# Mutating a nanobody against a Salmonella fimbrial protein

A phenylalanine, paired with another in a loop, is the most distinctive residue of this site on the type 1 fimbrial protein of Salmonella enterica. Nearby strands add tyrosines and charged side chains. The structures and outcomes described here all reflect how a computer model sees the interface, and none comes from a laboratory measurement.

Target sequence: MMKKFVAGKGAAGLILAGLMVSSGAMAAAGDVVTGGSGTVKINVPLVTSTCTVTVPTEVNFGPINKNDLKPGDYLYKDFDITFSHCAGKTVQMATIDSAGGGRTNPDVLGNFNFPSDVSDSIKYFIQVNNPGGEITGGEVFFAGKTFNMSGQKPLIITPGDDDYKLSSTVTIRVTSREGLENVDSLSGSFTYNITYM

Starting nanobody: QVQLVESGGGSVQAGGSLRLSCAASGVTDSIYEMGWFRQAPGKQREFVAAINLKLGRKYYADSVKGRFTITRDNAKNTMYLQMDSLKPEDTAVYYCNADLDLGDFDFRSYWGQGTQVTVSS

Backbone model:
């Protein structure tokens, strides 16, 4: 009964009641409660997610005291290559050692910019830590899948999920400290090319 | 030179367990990594598990993670693969592998003869 509940027109006190009565301070039945009508927009932005790969630009071993290096040492660092929105897409990753130096044989070895290393005593190689069925190609050494550093035998990768991490390890093998006497740093690099198959 | 001899293969019902052994002899001090691979009929040889002796790390294929365990007895130069919760899909010839770094970046790979594992449904 709108008129009976509302004896006034000051509707502010009746917001909490939701409905009620006559003139003066009261709302009539069927009156819109203050703030009781409006529009709710429903927004559904639609986007196209693109298969994207993120490769670290560097792997840092941090400072190493060269007097603490021992012939026969292995040093390592993990790094990840991340694939977003690539589930079910097959890509190949070709890798090429960019630093000059001794020949790679097998083609898994990378070199440092170390001109005084006439004995080829310090090299790196890179392996996949968790080579499942989503990975083929590459070299079958050191736990299954190792990067070929000549641009041949690319890794073939078919991520199973939209968030996929290619967990990898760079290992440095040291066979001698010869030639390090006047060397302040070792640096190497490889280039990569990741393409759809 | 390294010689690898596998043992412990056999037949088991699904859900059962087997333990494979790989005994290494020869120039064993140069072993960088030992591992297990398997090959089912008509399929390519695939990685199963590995233990890196220089880095002290273990690796597993996703298909066996949580079910298989790789270990090594350094005193016996023997690697083991404990295979639990076996499935018919695990049926294959299992090969032991050793990758050596002979120094001066002379990398060599050695393989055993294989041992048959058969898992009945």
């Amino acid at each position: 009964m709108m008129k009976k509940f509302v004896a006034g027109k000051g509707a502010a006190g009746l917001i909490l009641a939701g409905l009620m009565v006559s003139s003066g301070a009261m709302a009539a039945a069927g009156d819109v409660v203050t703030g009781g009508s409006g529009t709710v927009k429903i927004n559904v932005p639609l986007v196209t997610s693109t298969c994207t790969v993120t490769v670290p630009t560097e792997v840092n071993f941090g400072p190493i005291n060269k007097n603490d290096l021992k012939p026969g040492d292995y040093l390592y660092k993990d790094f990840d290559i991340t694939f977003s929105h690539c589930a079910g897409k097959t890509v190949q990753m070709a890798t090429i050692d960019s630093a000059g130096g001794g020949r790679t044989n097998p083609d898994v070895l990378g070199n440092f910019n170390f001109p005084s290393d006439v004995s080829d005593s310090i090299k790196y190689f890179i392996q996949v830590n968790n080579p499942g069925g989503e990975i083929t190609g590459g070299e079958v050494f050191f736990a299954g899948k190792t990067f070929n550093m000549s641009g041949q035998k690319p890794l073939i990768i078919t991520p199973g999920d939209d968030d996929y991490k290619l967990s990898s390890t760079v290992t440095i093998r040291v066979t001698s400290r010869e030639g390090l006497e006047n060397v302040d740093s070792l640096s190497g690099s490889f280039t990569y090319n990741i393409t759809y198959m | 030179q390294v010689q690898l001899v596998e043992s412990g293969g056999g037949s088991v019902q699904a859900g059962g367990s087997l333990r494979l052994s790989c005994a290494a002899s020869g120039v064993t001090d140069s072993i960088y990594e030992m591992g297990w691979f398997r090959q089912a009929p008509g399929k390519q040889r695939e990685f199963v598990a590995a233990i890196n002796l220089k880095l002290g790390r273990k690796y597993y294929a996703d298909s066996v993670k949580g079910r298989f365990t790789i270990t090594r007895d350094n005193a016996k130069n023997t690697m083991y693969l404990q295979m639990d919760s076996l499935k018919p899909e695990d049926t294959a010839v299992y090969y032991c592998n050793a990758d050596l770094d002979l120094g001066d970046f002379d990398f060599r790979s050695y393989w055993g003869q294989g041992t048959q594992v058969t898992v009945s449904s």

Residues are numbered sequentially along each chain, without an antibody numbering scheme. At the outset, the nanobody surrounds that phenylalanine, target Phe142, with Tyr32 and Glu33 from CDR1 and Asp99 and Phe107 from CDR3. CDR2 lies against target Tyr74 and Tyr76. Each round mutates the current lead, initially this starting design, and is judged against it.

## Round 1: Y32N

Y32N, in CDR1, is predicted to impair binding severely, and it is dropped. The original tyrosine rests against target Tyr74, Phe125 and Phe142, whereas the asparagine variant yields no reliable pose. A short, neutral amide may offer these rings too little, although without a trustworthy structure that remains an inference.

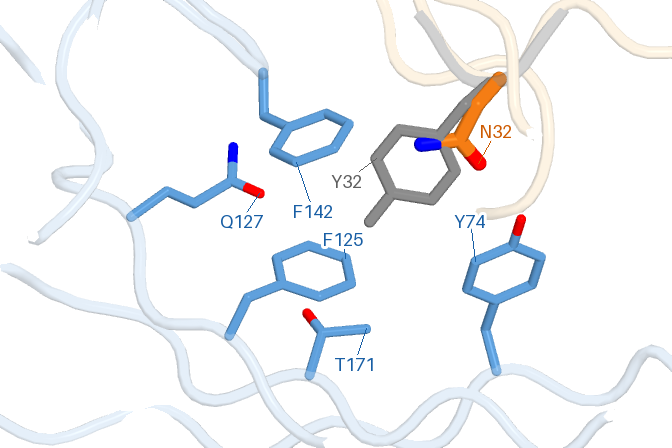
Y32N, laid onto the earlier design's pose near target Tyr74, Phe125 and Phe142, with the old side chain gray, the new one orange and target residues blue. Throughout, dashed lines are the polar contacts of just the one model drawn; some don't hold up in repeat predictions, and the text doesn't count them.

## Round 2: S109Q

S109Q, in CDR3, is predicted to improve binding and gives a new lead. Serine only lies against target Phe141. Glutamine keeps that contact and adds a hydrogen bond to the backbone of target Val140, probably because its longer side chain brings a polar group within reach. Elsewhere, binder Tyr59 gains a hydrogen bond to target Gln127.

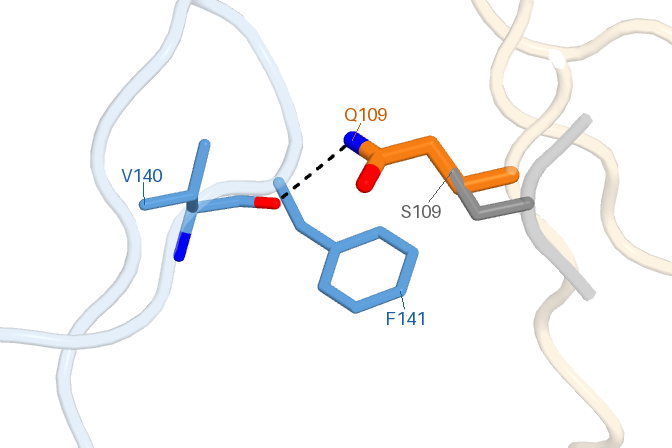
S109Q beside target Val140 and Phe141.

## Round 3: F107W

With F107W in CDR3, binding is predicted to weaken, so the current lead stands. Phenylalanine touches target Val108, Leu109, Phe125, Phe141 and Phe142. Tryptophan gives up Val108 and Phe125, and binder Tyr59 loses contact with target Ala143. In these surroundings, the larger ring appears to sit less well.

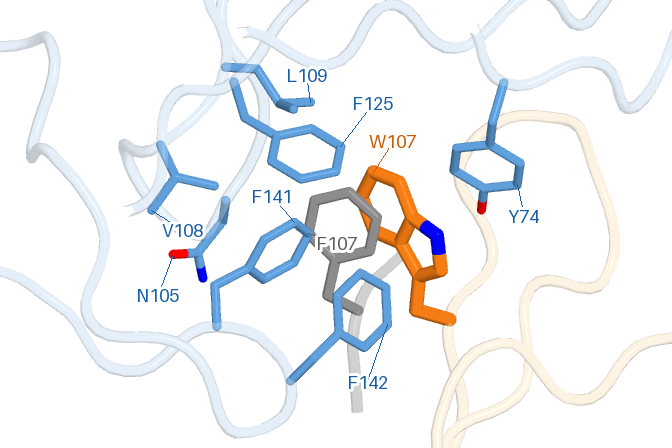
F107W among target Val108, Leu109, Phe125, Phe141 and Phe142.

## Round 4: L55Y

The CDR2 mutation L55Y is predicted to impair binding sharply and is discarded. Leucine packs against target Tyr76, but with tyrosine in its place the complex cannot be modelled with confidence. The rigid, bulky ring may be hard to accommodate there.

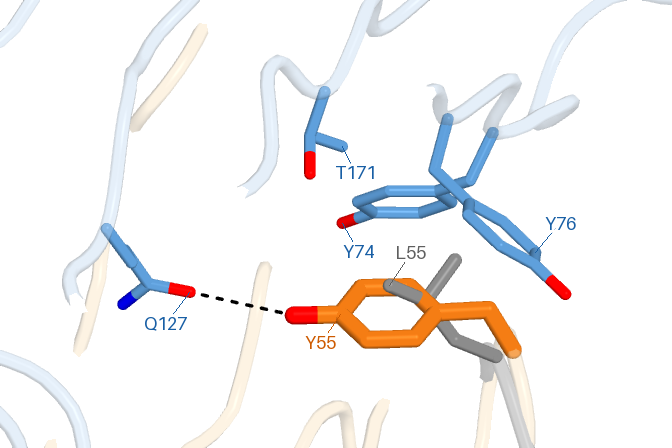
L55Y near target Tyr74 and Tyr76.

## Round 5: D99I

Predicted binding improves with D99I in CDR3, which joins S109Q in the current lead. Aspartate lies against target Phe141 and Phe142 and hydrogen-bonds to the Phe142 backbone. Isoleucine sacrifices the bond but still touches both rings, suggesting that a hydrocarbon suits this patch better than a carboxylate, which is costly to shield from water. Binder Trp111 also comes to rest on target Val140, while binder Tyr59 and Phe107 lose target Asn130 and Leu109, respectively.

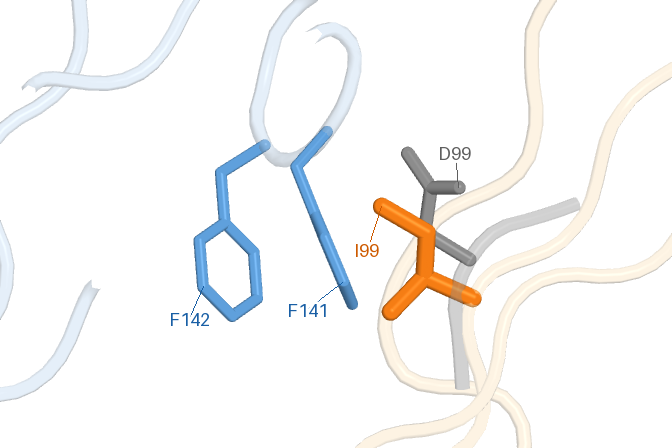
D99I beside target Phe141 and Phe142.

## Round 6: Y32E

Y32E leaves predicted binding essentially unchanged and is not adopted. Glutamate loses the tyrosine's contacts with target Phe125 and Phe142, but stays against target Tyr74, hydrogen-bonds to it and forms a salt bridge with target Arg173. Binder Asp101 meanwhile loses its own bond to that tyrosine.

Polar interactions seem to compensate for the missing ring, and the shorter, uncharged asparagine could not supply that salt bridge. The comparison is imperfect, since asparagine was tested in an earlier background.

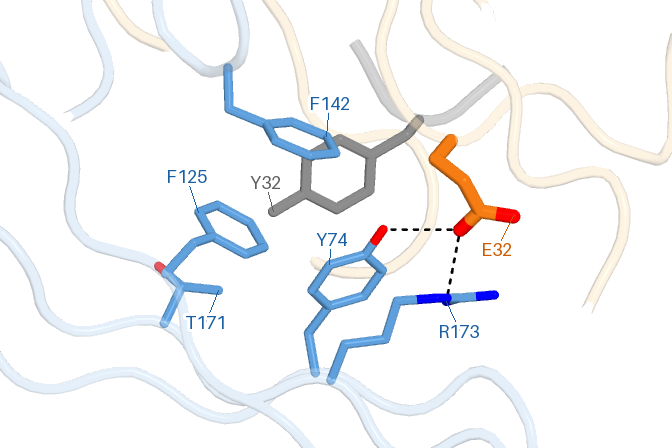
Y32E near target Tyr74, Phe125, Phe142 and Arg173.

## Round 7: F107W

F107W, now made alongside Ile99, is predicted to improve binding and is carried forward. In the current lead, binder Phe107 touches only target Phe141 and Phe142. Tryptophan keeps these, extends to target Tyr74, Leu109, Phe125 and Arg173, and forms a hydrogen bond with Tyr74 that phenylalanine's ring cannot make.

D99I is the only sequence difference from round 3, where the same mutation was unfavorable. Isoleucine may reshape the local packing so that the larger ring has useful space to fill.

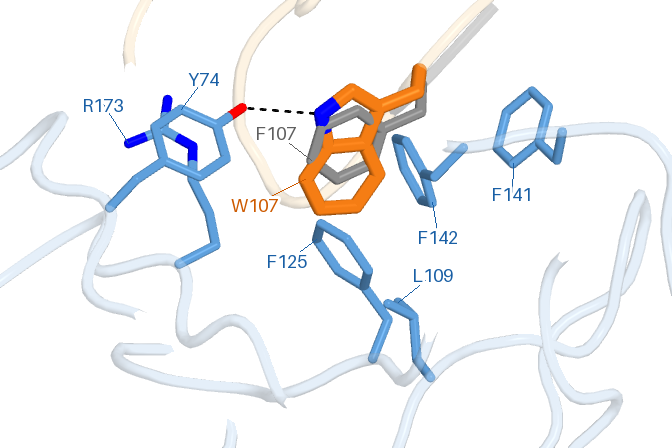
F107W among target Tyr74, Leu109, Phe125, Phe141, Phe142 and Arg173.

## Round 8: L55V

L55V makes no appreciable difference to predicted binding, and leucine stays. The leucine now spans target Tyr74 and Tyr76, while the shorter valine reaches only Tyr76. Binder Tyr32 and Asn52 gain hydrogen bonds to target Tyr76, and binder Arg57 stops packing against it. These shifts may roughly cancel.

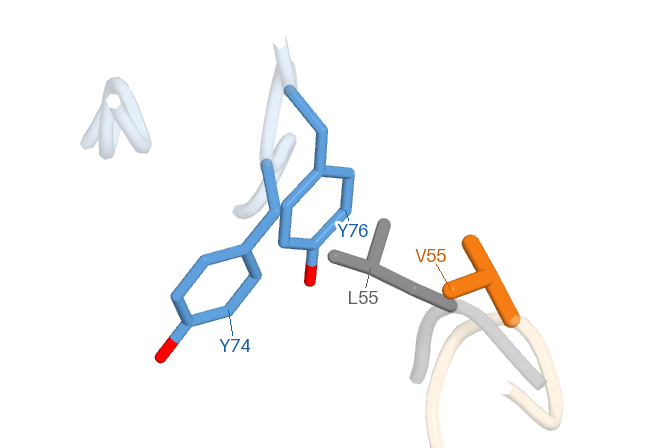
L55V beside target Tyr74 and Tyr76.

## Round 9: L55E

Binding is likewise predicted to hold steady with L55E, which is set aside. Glutamate keeps target Tyr76 and loses Tyr74, the same hydrogen bonds from binder Tyr32 and Asn52 appear, and binder Trp111 leaves target Val140. As both valine and glutamate are tolerated, size or shape is a likelier explanation than polarity for the earlier result with tyrosine.

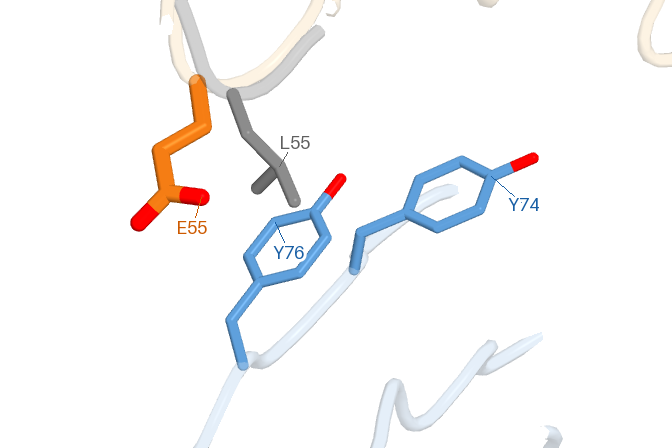
L55E beside target Tyr74 and Tyr76.

## Round 10: E33F

E33F, in CDR1, is predicted to impair binding and is not kept. Glutamate hydrogen-bonds to the backbone of target Ala143. Phenylalanine packs against target Phe142 and Ala143 but cannot make that bond. The added packing apparently fails to repay the loss of a polar partner for the backbone.

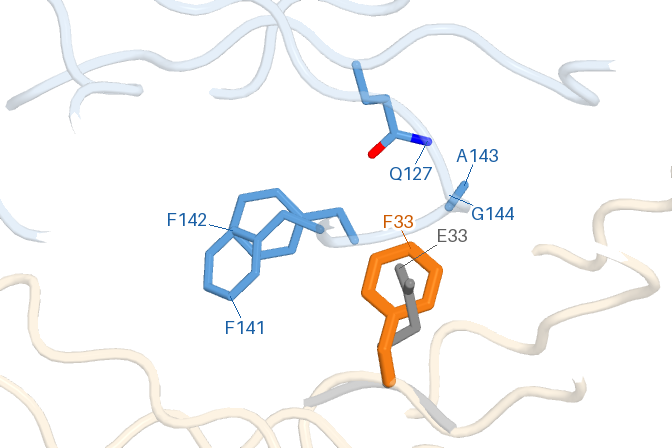
E33F near target Phe142, Ala143 and Gly144.

## Round 11: D106N

Little changes in predicted binding with D106N, so the current lead is retained. Neither aspartate nor asparagine at this CDR3 position touches the target consistently, which fits the indifference to losing the charge.

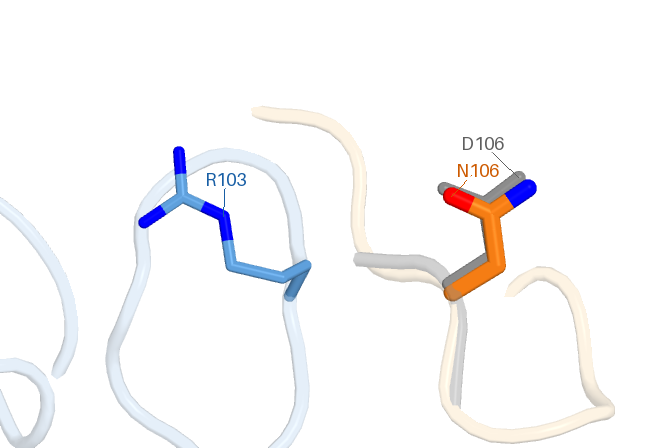
D106N with target Arg103.

## Round 12: R57H

R57H, in CDR2, is predicted to impair binding greatly and is rejected. Arginine lies along target Tyr76 and forms a salt bridge with target Asp78. Histidine, shorter and mostly uncharged, does neither and touches target Thr169 instead.

The framework also suffers: binder Phe37 loses target Val140 and Gly144, and binder Phe47 loses target Pro131. The arginine may therefore help to set the orientation of the whole nanobody.

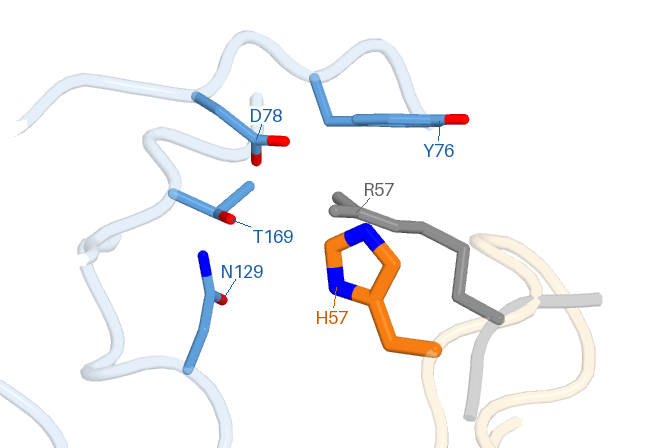
R57H near target Tyr76, Asp78 and Thr169.

## Round 13: R108E

The CDR3 charge reversal R108E is predicted to be roughly neutral for binding and is not retained. Neither side chain has a persistent partner on the target, so the charge here probably matters little.

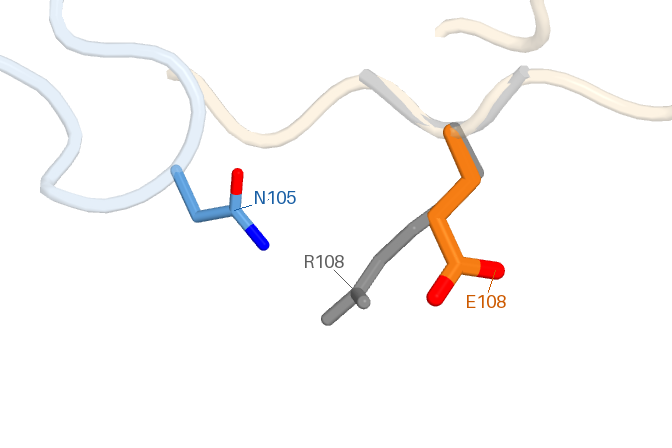
R108E with target Asn105.

## Round 14: R57W

A large predicted loss of binding follows R57W, and arginine remains. Tryptophan abandons target Tyr76 and Asp78 for Asn129. Binder Tyr59 picks up target Pro131 and Gly144, but the same framework contacts vanish as with histidine. That both rings fare badly suggests a need for arginine's combination of reach and positive charge.

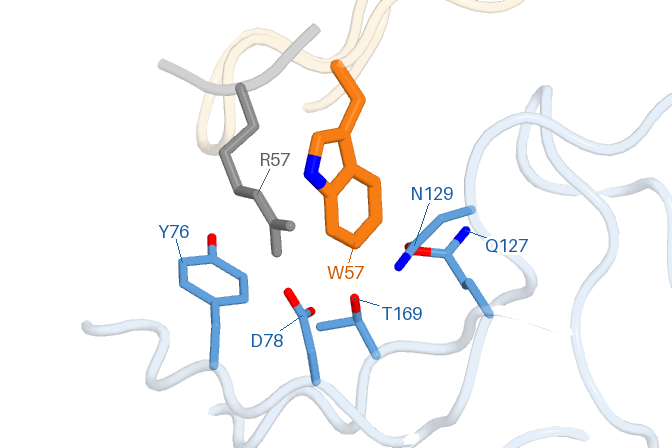
R57W near target Tyr76, Asp78 and Asn129.

## Round 15: F105L

F105L, in CDR3, leaves predicted binding about where it was, and the current lead keeps phenylalanine. The ring touches target Leu109, the stretch from Asp120 to Lys123, Arg173 and Thr175. Leucine retains only Leu109 and Lys123, and binder Trp107 loses target Phe125. The contacts do not explain why so much lost packing costs so little.

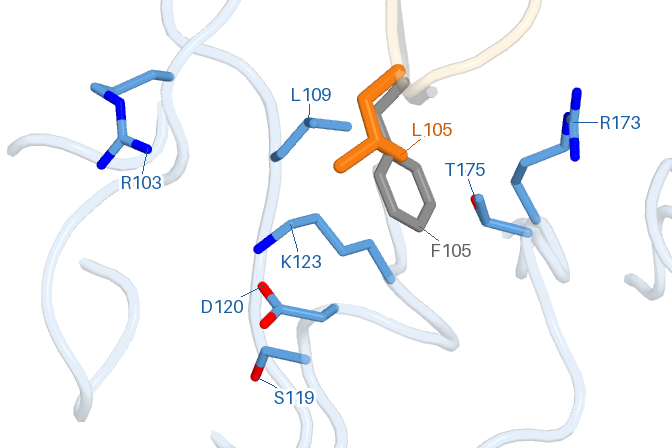
F105L near target Leu109, Asp120, Lys123, Arg173 and Thr175.

## Round 16: Q109N

Q109N is predicted to impair binding markedly, so glutamine is kept. Asparagine has the same amide on a chain one carbon shorter, yet it holds neither the backbone hydrogen bond to target Val140 nor the contact with target Phe141. Binder Phe37 and Ile99 also lose those respective residues, and the backbone of binder Tyr60 loses its bond to target Asn130. Together with the gain over serine, this points to the importance of length.

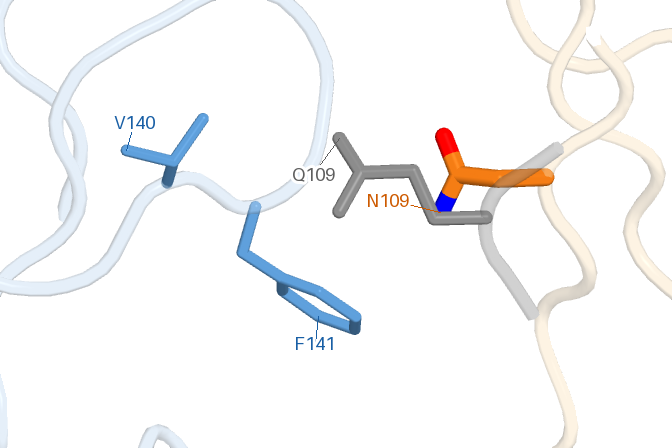
Q109N beside target Val140 and Phe141.

## The resulting design

The best design overall is the lead from round 7, D99I + F107W + S109Q. Its interface is modelled with confidence, and its predicted binding is far better than that of the starting nanobody.

Final sequence: QVQLVESGGGSVQAGGSLRLSCAASGVTDSIYEMGWFRQAPGKQREFVAAINLKLGRKYYADSVKGRFTITRDNAKNTMYLQMDSLKPEDTAVYYCNAILDLGDFDWRQYWGQGTQVTVSS

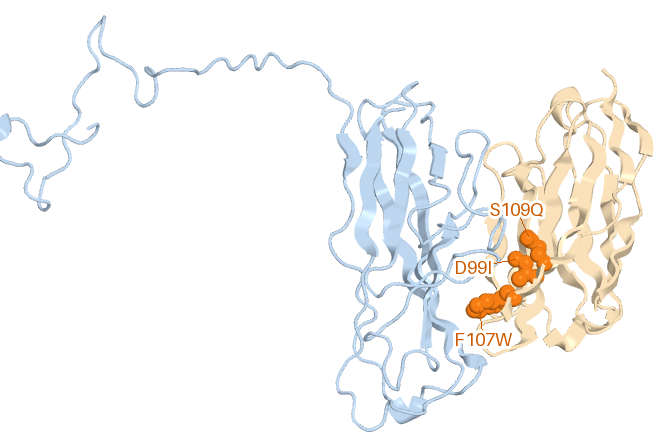
The whole final complex, with the target pale blue, the nanobody pale orange and the side chains of D99I + F107W + S109Q as orange spheres.

## What this target wants from a binder

The predictions favor nonpolar cover for target Phe141 and Phe142, supplied by binder Ile99 and Trp107, with tryptophan preferred only once the isoleucine is present. The backbone of the same target loop calls for polar partners of sufficient reach: binder Gln109 for Val140 and binder Glu33 for Ala143. On the strands, the long, positive binder Arg57 is favored against target Tyr76 and Asp78. Binder Asp101 pairs with target Tyr74 and Arg173, and framework Phe37 and Phe47 add packing, though none of these three is tested by mutation.

There is more freedom elsewhere in the binder. Position 32 accepts tyrosine or glutamate, position 55 leucine, valine or glutamate, and position 105 phenylalanine or leucine, while the charge changes tried at 106 and 108 matter little. The predictions argue against asparagine at 32 or 109, phenylalanine at 33, tyrosine at 55, and histidine or tryptophan at 57.